# Side-chain changes in a minibinder against a DauR-like HTH domain protein

Target, a transcriptional regulator DauR-like HTH domain-containing protein from Actinomycetes (possibly one domain of it): MAHSADASAAEFLTAVRPLAERIGASLVEAVEVTDADVPLVWRGTVVAGVRLGDASAEPRTDEGGLTGILAEVQREFDGPLDQLPRPEKQRAVRLLEEAGAFSYRKAVETVASALGVSRFTVYNYLNRDRR

Starting minibinder, 84 residues: SNYLSKDELIARGQRQVDAFMDRADAGEINIDDSTTDESFLRVLLENMEVDDDTMQGFIYFLGGKDKESVALVIQVYGEFVASQ

Here is the predicted structure of the unmutated complex.
């Protein structure tokens, strides 16, 4: 009896390939995935990799202190950043942007971790603040 | 011509995420436990109209800034579509 509810790695790759092609990314075979690629996983197994170009803008790397900026902003709040209510997390992102945090490499990932939110939440707060 | 420019695609993706976040802020969608990138994306995709233009626009916005986030979106999108 065929089980129509089961999804396979092939079905997963069929779903992702058109999107990857629309954005100019390359899908590479699982055996060809390198440290420069991001692995795609289906049910615990790497089944392909996403190869993106290096065309993105270079973040600043010559000024240290993202940790220092986080500590400075942390002092503006009465508790750990990851325990703040969402309106206060949004205010924290604004203060971090004003302090220059987002000019640093991996800033969004680092700030998201410090606030206990997704990177996509941080991107949304940044975009709303820019108006 | 039924082709959206890159800027129009980016704006389309941003509007969908803004609407989702507005609904979450209004208490219509619970995102307080969606603290990882994957969990957030799953709840986002469950609560928006997913189409190619919106997804392309969302990824174009990310692709100039954060290639790891692009790959995560592709991963979770593929899982979402394959599970439908």
């Amino acid at each position: 009896m065929a089980h129509s509810a089961d999804a396979s790695a092939a079905e997963f790759l069929t779903a992702v390939r058109p999107l990857a092609e629309r954005i100019g990314a390359s899908l590479v075979e699982a055996v060809e995935v390198t440290d420069a690629d991001v692995p795609l996983v289906w049910r615990g197994t790497v089944v392909a990799g996403v190869r993106l170009g290096d065309a993105s803008a270079e973040p600043r790397t010559d000024e240290g202190g993202l940790t220092g900026i986080l500590a400075e902003v942390q002092r503006e709040f009465d508790g750990p950043l990851d325990q703040l209510p969402r309106p206060e997390k949004q205010r924290a992102v604004r203060l971090l942007e004003e302090a220059g945090a987002f000019s640093y490499r991996k800033a969004v990932e680092t700030v998201a971790s410090a606030l206990g939110v997704s990177r996509f939440t941080v991107y949304n707060y940044l975009n709303r603040d820019r108006r | 011509s039924n082709y959206l420019s890159k800027d129009e695609l980016i704006a389309r993706g941003q509007r969908q995420v803004d609407a989702f976040m507005d609904r979450a802020d209004a208490g219509e969608i619970n995102i307080d436990d969606s603290t990882t990138d994957e969990s957030f994306l799953r709840v986002l995709l469950e609560n928006m109209e997913v189409d190619d233009d919106t997804m392309q626009g969302f990824i174009y916005f990310l692709g100039g800034k954060d290639k790891e986030s692009v790959a995560l979106v592709i991963q979770v999108y593929g899982e979402f579509v394959a599970s439908q």

The site has two main regions. One is largely hydrophobic, with target Phe12, Val16, Leu19 and Ile23 facing binder helices 3 and 4, and target Arg22 alongside. The other surrounds target Phe120 and includes the target's positively charged Arg86, Arg119 and Arg128.

Every structure here, and every gain, loss or tie, is a computational estimate rather than a measurement. Each design is made from the incumbent, the best design so far, and compared with it. Mutations are always in the binder.

## 1. Leu41 to Ile

Taken on its own, Leu41 to Ile appears binding-neutral in the prediction. This helix 2 residue lies against target Phe120 before and after. The two side chains have the same size and similar hydrophobicity, so the ring seems to accept either branching pattern. The starting design remains the incumbent.

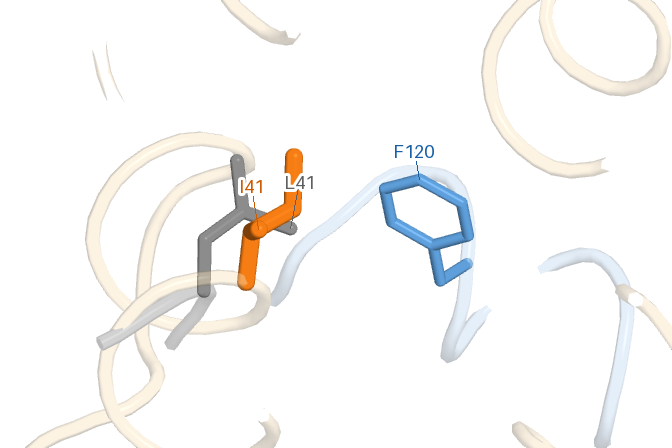
Leu41 to Ile beside target Phe120, with the old side chain in gray, the new one in orange and the target in blue. Each close-up shows one of several predicted models, with close polar atoms joined by dashes; the text follows the consensus of the predictions, so the two can differ.

## 2. Asp52 to Leu

With Asp52 to Leu, the modelled association with the target improves. The helix 3 aspartate rests against target Arg22 without forming a salt bridge. Leucine keeps that contact and also reaches target Pro18 and Leu19, nonpolar neighbors that probably suit a hydrocarbon better than a carboxylate. The mutation is carried forward.

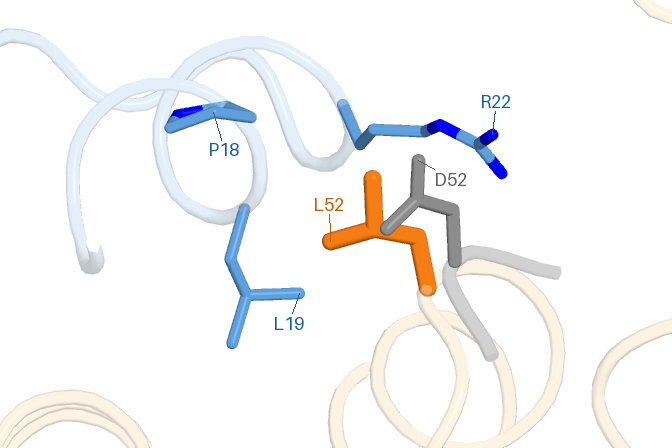
Asp52 to Leu with target Pro18, Leu19 and Arg22.

## 3. Tyr77 to Trp

My read on Tyr77 to Trp is a gain in predicted affinity. Both aromatic side chains reach from helix 4 to target Leu19. The larger indole may cover that leucine better, but the partner is unchanged and some helix 1 contacts also rearrange, so the cause is uncertain. Trp77 joins the incumbent.

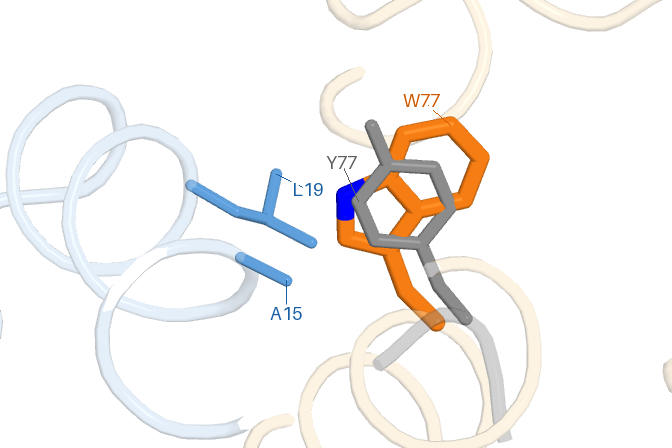
Tyr77 to Trp with target Ala15 and Leu19.

## 4. Phe40 to Ser

Swapping Phe40 to Ser is expected to leave a weaker binder. In helix 2, the phenylalanine sits against target Ser118 and Phe120. Serine makes a hydrogen bond to the first but loses the second, and a small polar contact is probably poor compensation for aromatic packing. The incumbent keeps Phe40.

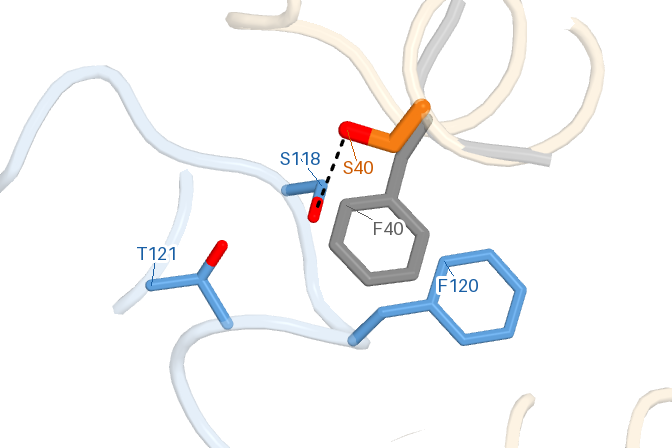
Phe40 to Ser with target Ser118, Phe120 and Thr121.

## 5. Phe58 to Pro

By itself, Phe58 to Pro is predicted to disfavor binding strongly. The phenylalanine meets target Phe120 from helix 3, whereas proline finds no lasting partner and the binder shifts on the target. Proline also lacks the backbone NH used in helical hydrogen bonding, so a distorted helix may compound the loss of the ring. The design is dropped.

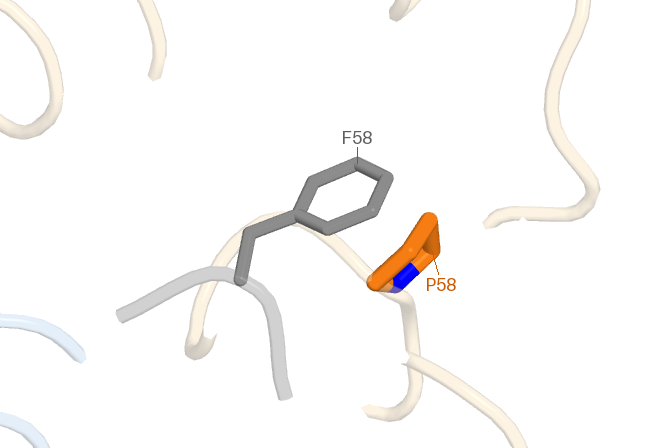
Phe58 to Pro, with the old binder laid onto the new pose.

## 6. Asp37 to Glu and Ile74 to Val

With Asp37 to Glu and Ile74 to Val, the computed association deteriorates. In helix 2, glutamate preserves the aspartate's salt bridge to target Arg119 and its hydrogen bond to that residue's backbone. In helix 4, the shorter valine still touches target Val16, Leu19 and Leu40 but no longer reaches target Ala20 or Val50. An underfilled hydrophobic pocket is a plausible cause, though neither mutation is tested alone. Neither is kept.

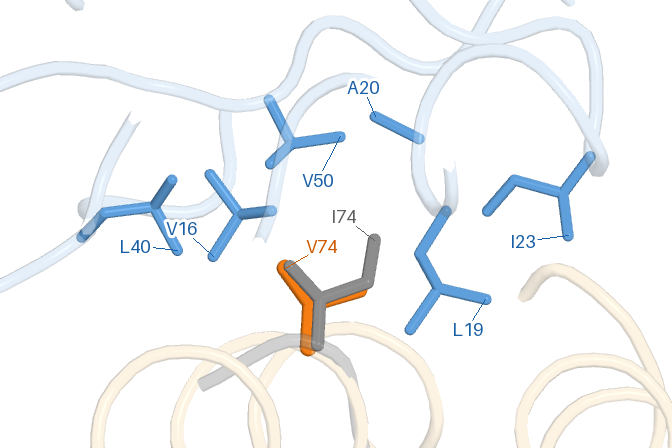
Ile74 to Val among target Val16, Leu19, Ala20, Ile23, Leu40 and Val50.

## 7. Lys65 to Tyr

I read Lys65 to Tyr as probably making no real difference to predicted affinity. This loop lysine only grazes target Leu52, Ala55 and Glu58, and tyrosine is just as loosely placed by target Ile23, Leu52 and Ala55. With so little contact, the choice of side chain seems to matter little. The incumbent stands.

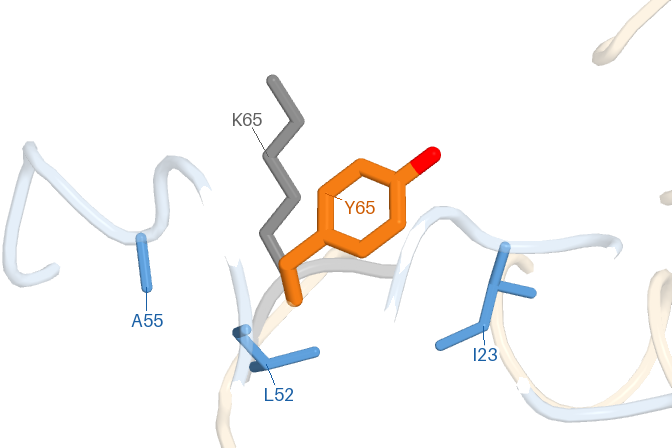
Lys65 to Tyr near target Ile23, Leu52 and Ala55.

## 8. Val17 to Met and Asp25 to Leu

Introducing Val17 to Met and Asp25 to Leu gives a binder predicted to be weaker. Both sit in helix 1. Position 17 trades its contact with target Phe120 for one with target Asn124, while position 25 gives up a salt bridge to target Arg128 and leans on target Arg86 instead. Removing an acid from between arginines could be costly, as could leaving the aromatic ring, and this design cannot separate the two. Both mutations are discarded.

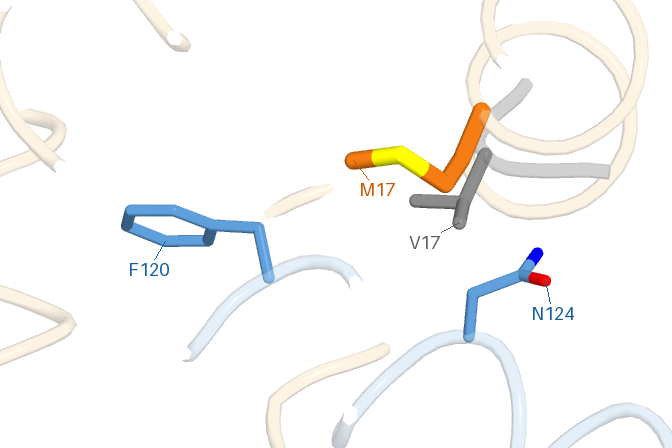
Val17 to Met with target Phe120 and Asn124.

## 9. Phe61 to Met and Ser69 to Asp

Taken together, Phe61 to Met and Ser69 to Asp appear to favor binding in the model. Methionine, in helix 3, retains the phenylalanine's contacts with target Phe120 and Tyr123, and a backbone hydrogen bond to that tyrosine appears. In helix 4, aspartate replaces the serine's hydrogen bond to target Arg119 with a salt bridge. A more flexible side chain and a complementary charge may each help, so the credit belongs to the pair. Both enter the incumbent.

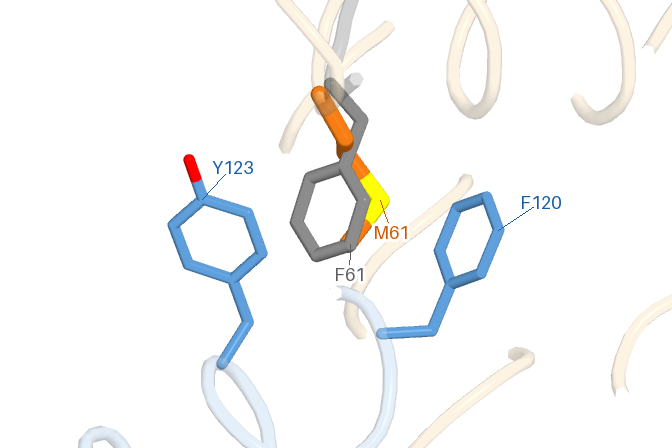
Phe61 to Met with target Phe120 and Tyr123.

## 10. Gln75 to Asn

With Gln75 to Asn, the predicted association seems to hold. The shorter amide in helix 4 still touches target Phe12 and hydrogen-bonds to the backbone of target Val41, while its other packing contact moves from that valine to target Leu40. Either amide apparently does the job. Gln75 stays.

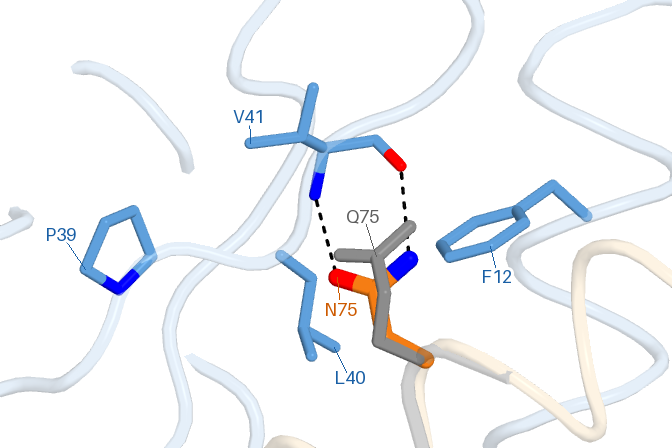
Gln75 to Asn with target Phe12, Pro39, Leu40 and Val41.

## 11. Gly78 to Asn

My read on Gly78 to Asn is a loss in computed affinity. The helix 4 glycine lies just within reach of target Phe12, Ala15 and Val16. Asparagine presses against target Phe12 and Val16, while contacts elsewhere disappear, including that of binder Ala71 with target Val50. A polar amide probably fits poorly in this close, nonpolar space. The incumbent retains glycine.

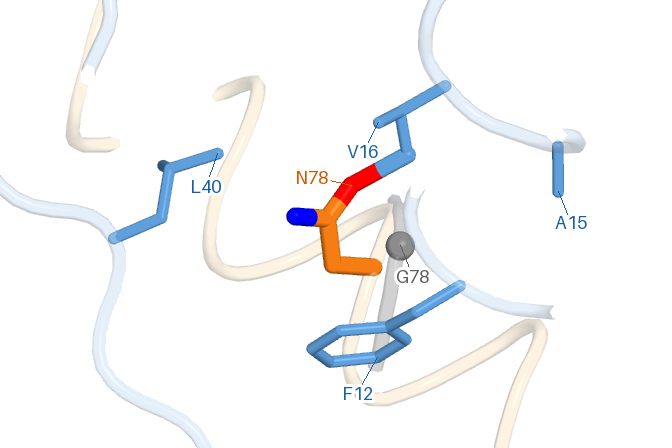
Gly78 to Asn with target Phe12, Ala15, Val16 and Leu40.

## 12. Ser34 to Met

Swapping Ser34 to Met is expected to leave an about equally good binder. The loop serine only brushes target Ser118, and methionine does little more at target Val117 and Ser118. The extra hydrophobic surface seems to find nowhere to settle, and the mutation is not adopted.

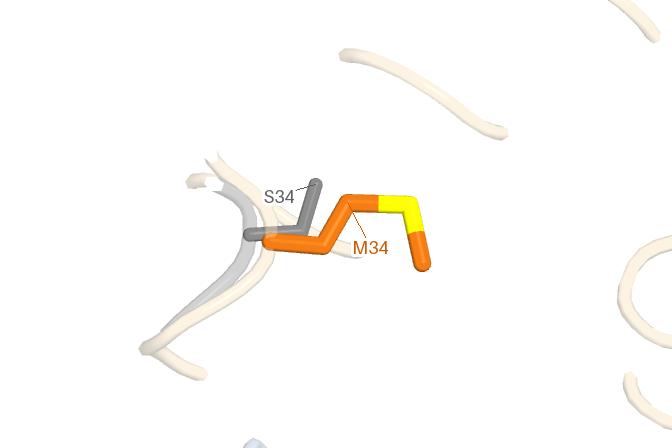
A close-up of Ser34 to Met.

## 13. Asp69 to Ile

On its own, Asp69 to Ile appears to disfavor modelled binding. Isoleucine still touches target Arg119 from helix 4 but cannot form the aspartate's salt bridge. This suggests that the position benefits from pairing with the arginine, although it does not show how much aspartate gains over the original serine. Asp69 remains.

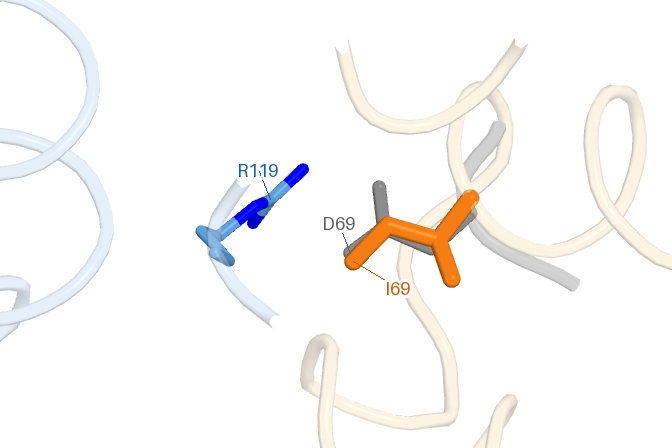
Asp69 to Ile beside target Arg119.

## 14. Asp53 to Gln

With Asp53 to Gln, the computed association stays about level. The helix 3 aspartate forms a salt bridge with target Arg22, which glutamine scarcely reaches. The contacts do not explain why this costs so little, though a salt bridge exposed to water often contributes little net energy. The incumbent is unchanged.

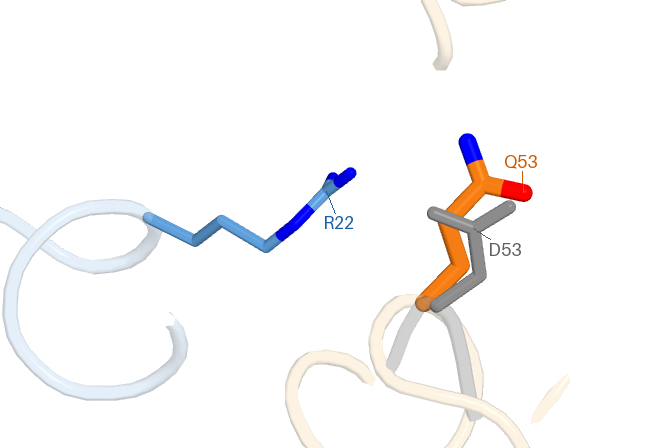
Asp53 to Gln beside target Arg22.

## 15. Ala24 to Trp

I read Ala24 to Trp as a large loss in predicted affinity. The helix 1 alanine is at the edge of contact with target Arg86, and tryptophan lies directly against it. Meanwhile binder Ile31 loses that arginine, binder Val17 leaves target Phe120, and binder Asp18 loses its hydrogen bond to target Asn127. The bulky indole probably crowds this region and displaces existing interactions. Ala24 is retained.

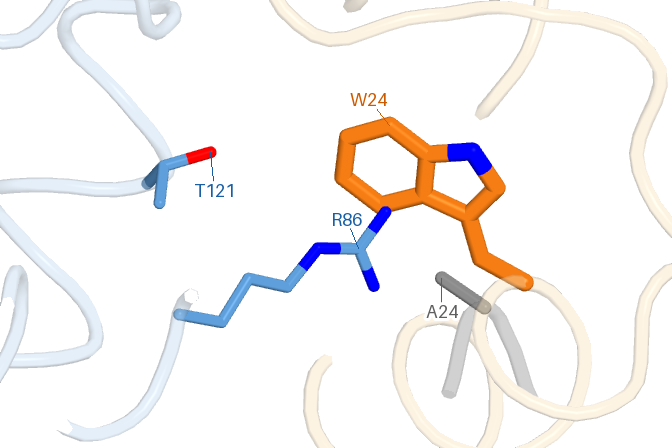
Ala24 to Trp with target Arg86 and Thr121.

## 16. Leu62 to Glu and Glu68 to Tyr

Introducing Leu62 to Glu and Glu68 to Tyr is predicted to weaken binding. In helix 3, glutamate keeps the leucine's contacts with target Arg119 and Phe120 and adds a salt bridge to the arginine. In helix 4, position 68 touches target Val38 with either side chain. Placing a charge against an aromatic ring may cost more than the bridge returns, but the tyrosine could also be responsible. Neither mutation is carried forward.

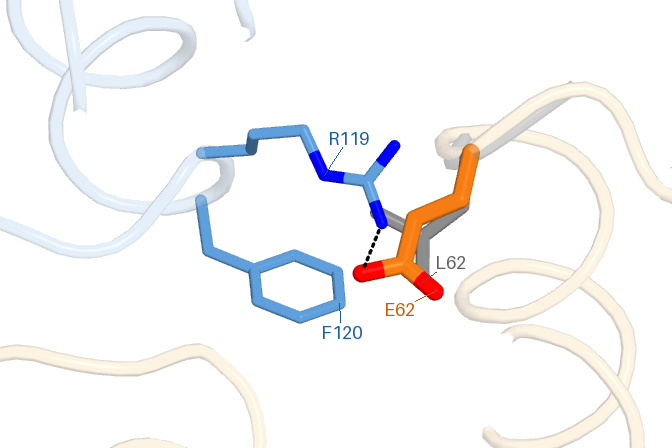
Leu62 to Glu with target Arg119 and Phe120.

## The final design and what the target favors

The best overall is design 9, which carries Asp52 to Leu, Phe61 to Met, Ser69 to Asp and Tyr77 to Trp. It is predicted to bind far better than the start, and its interface is modelled with confidence.

Final sequence: SNYLSKDELIARGQRQVDAFMDRADAGEINIDDSTTDESFLRVLLENMEVDLDTMQGFIYMLGGKDKEDVALVIQVWGEFVASQ

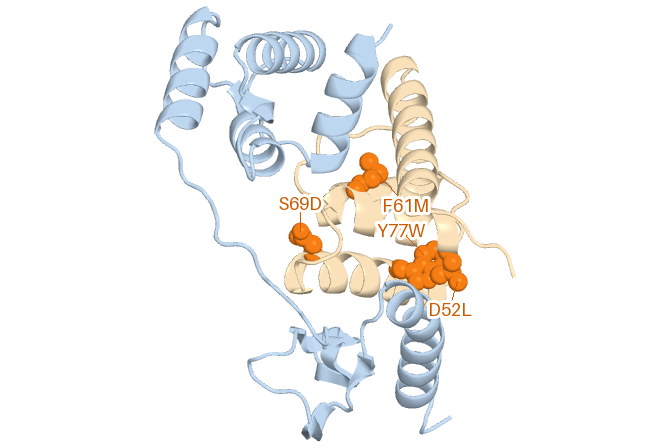
The final complex, with the target in pale blue, the binder in pale orange and the side chains that differ from the start as orange spheres.

The predictions favor hydrophobic coverage of both regions. Around target Phe120, this means aromatic rings at binder positions 40 and 58, supported by leucine or isoleucine at 41 and, in the best design, Val17, Met61 and Leu62. Around target Leu19, it means leucine at binder position 52, tryptophan at 77 and probably isoleucine at 74, with either amide at 75 to bond to the target backbone.

Charge appears to help selectively. Aspartate at binder position 69, facing target Arg119, is favored over isoleucine, whereas the salt bridge from position 53 seems dispensable. Loop positions 34 and 65 are indifferent to the changes tried. The predictions argue against proline at binder position 58, a small polar residue at 40, and large or ill-matched replacements for small residues, such as tryptophan at 24 or asparagine at 78, even when these add contacts of their own.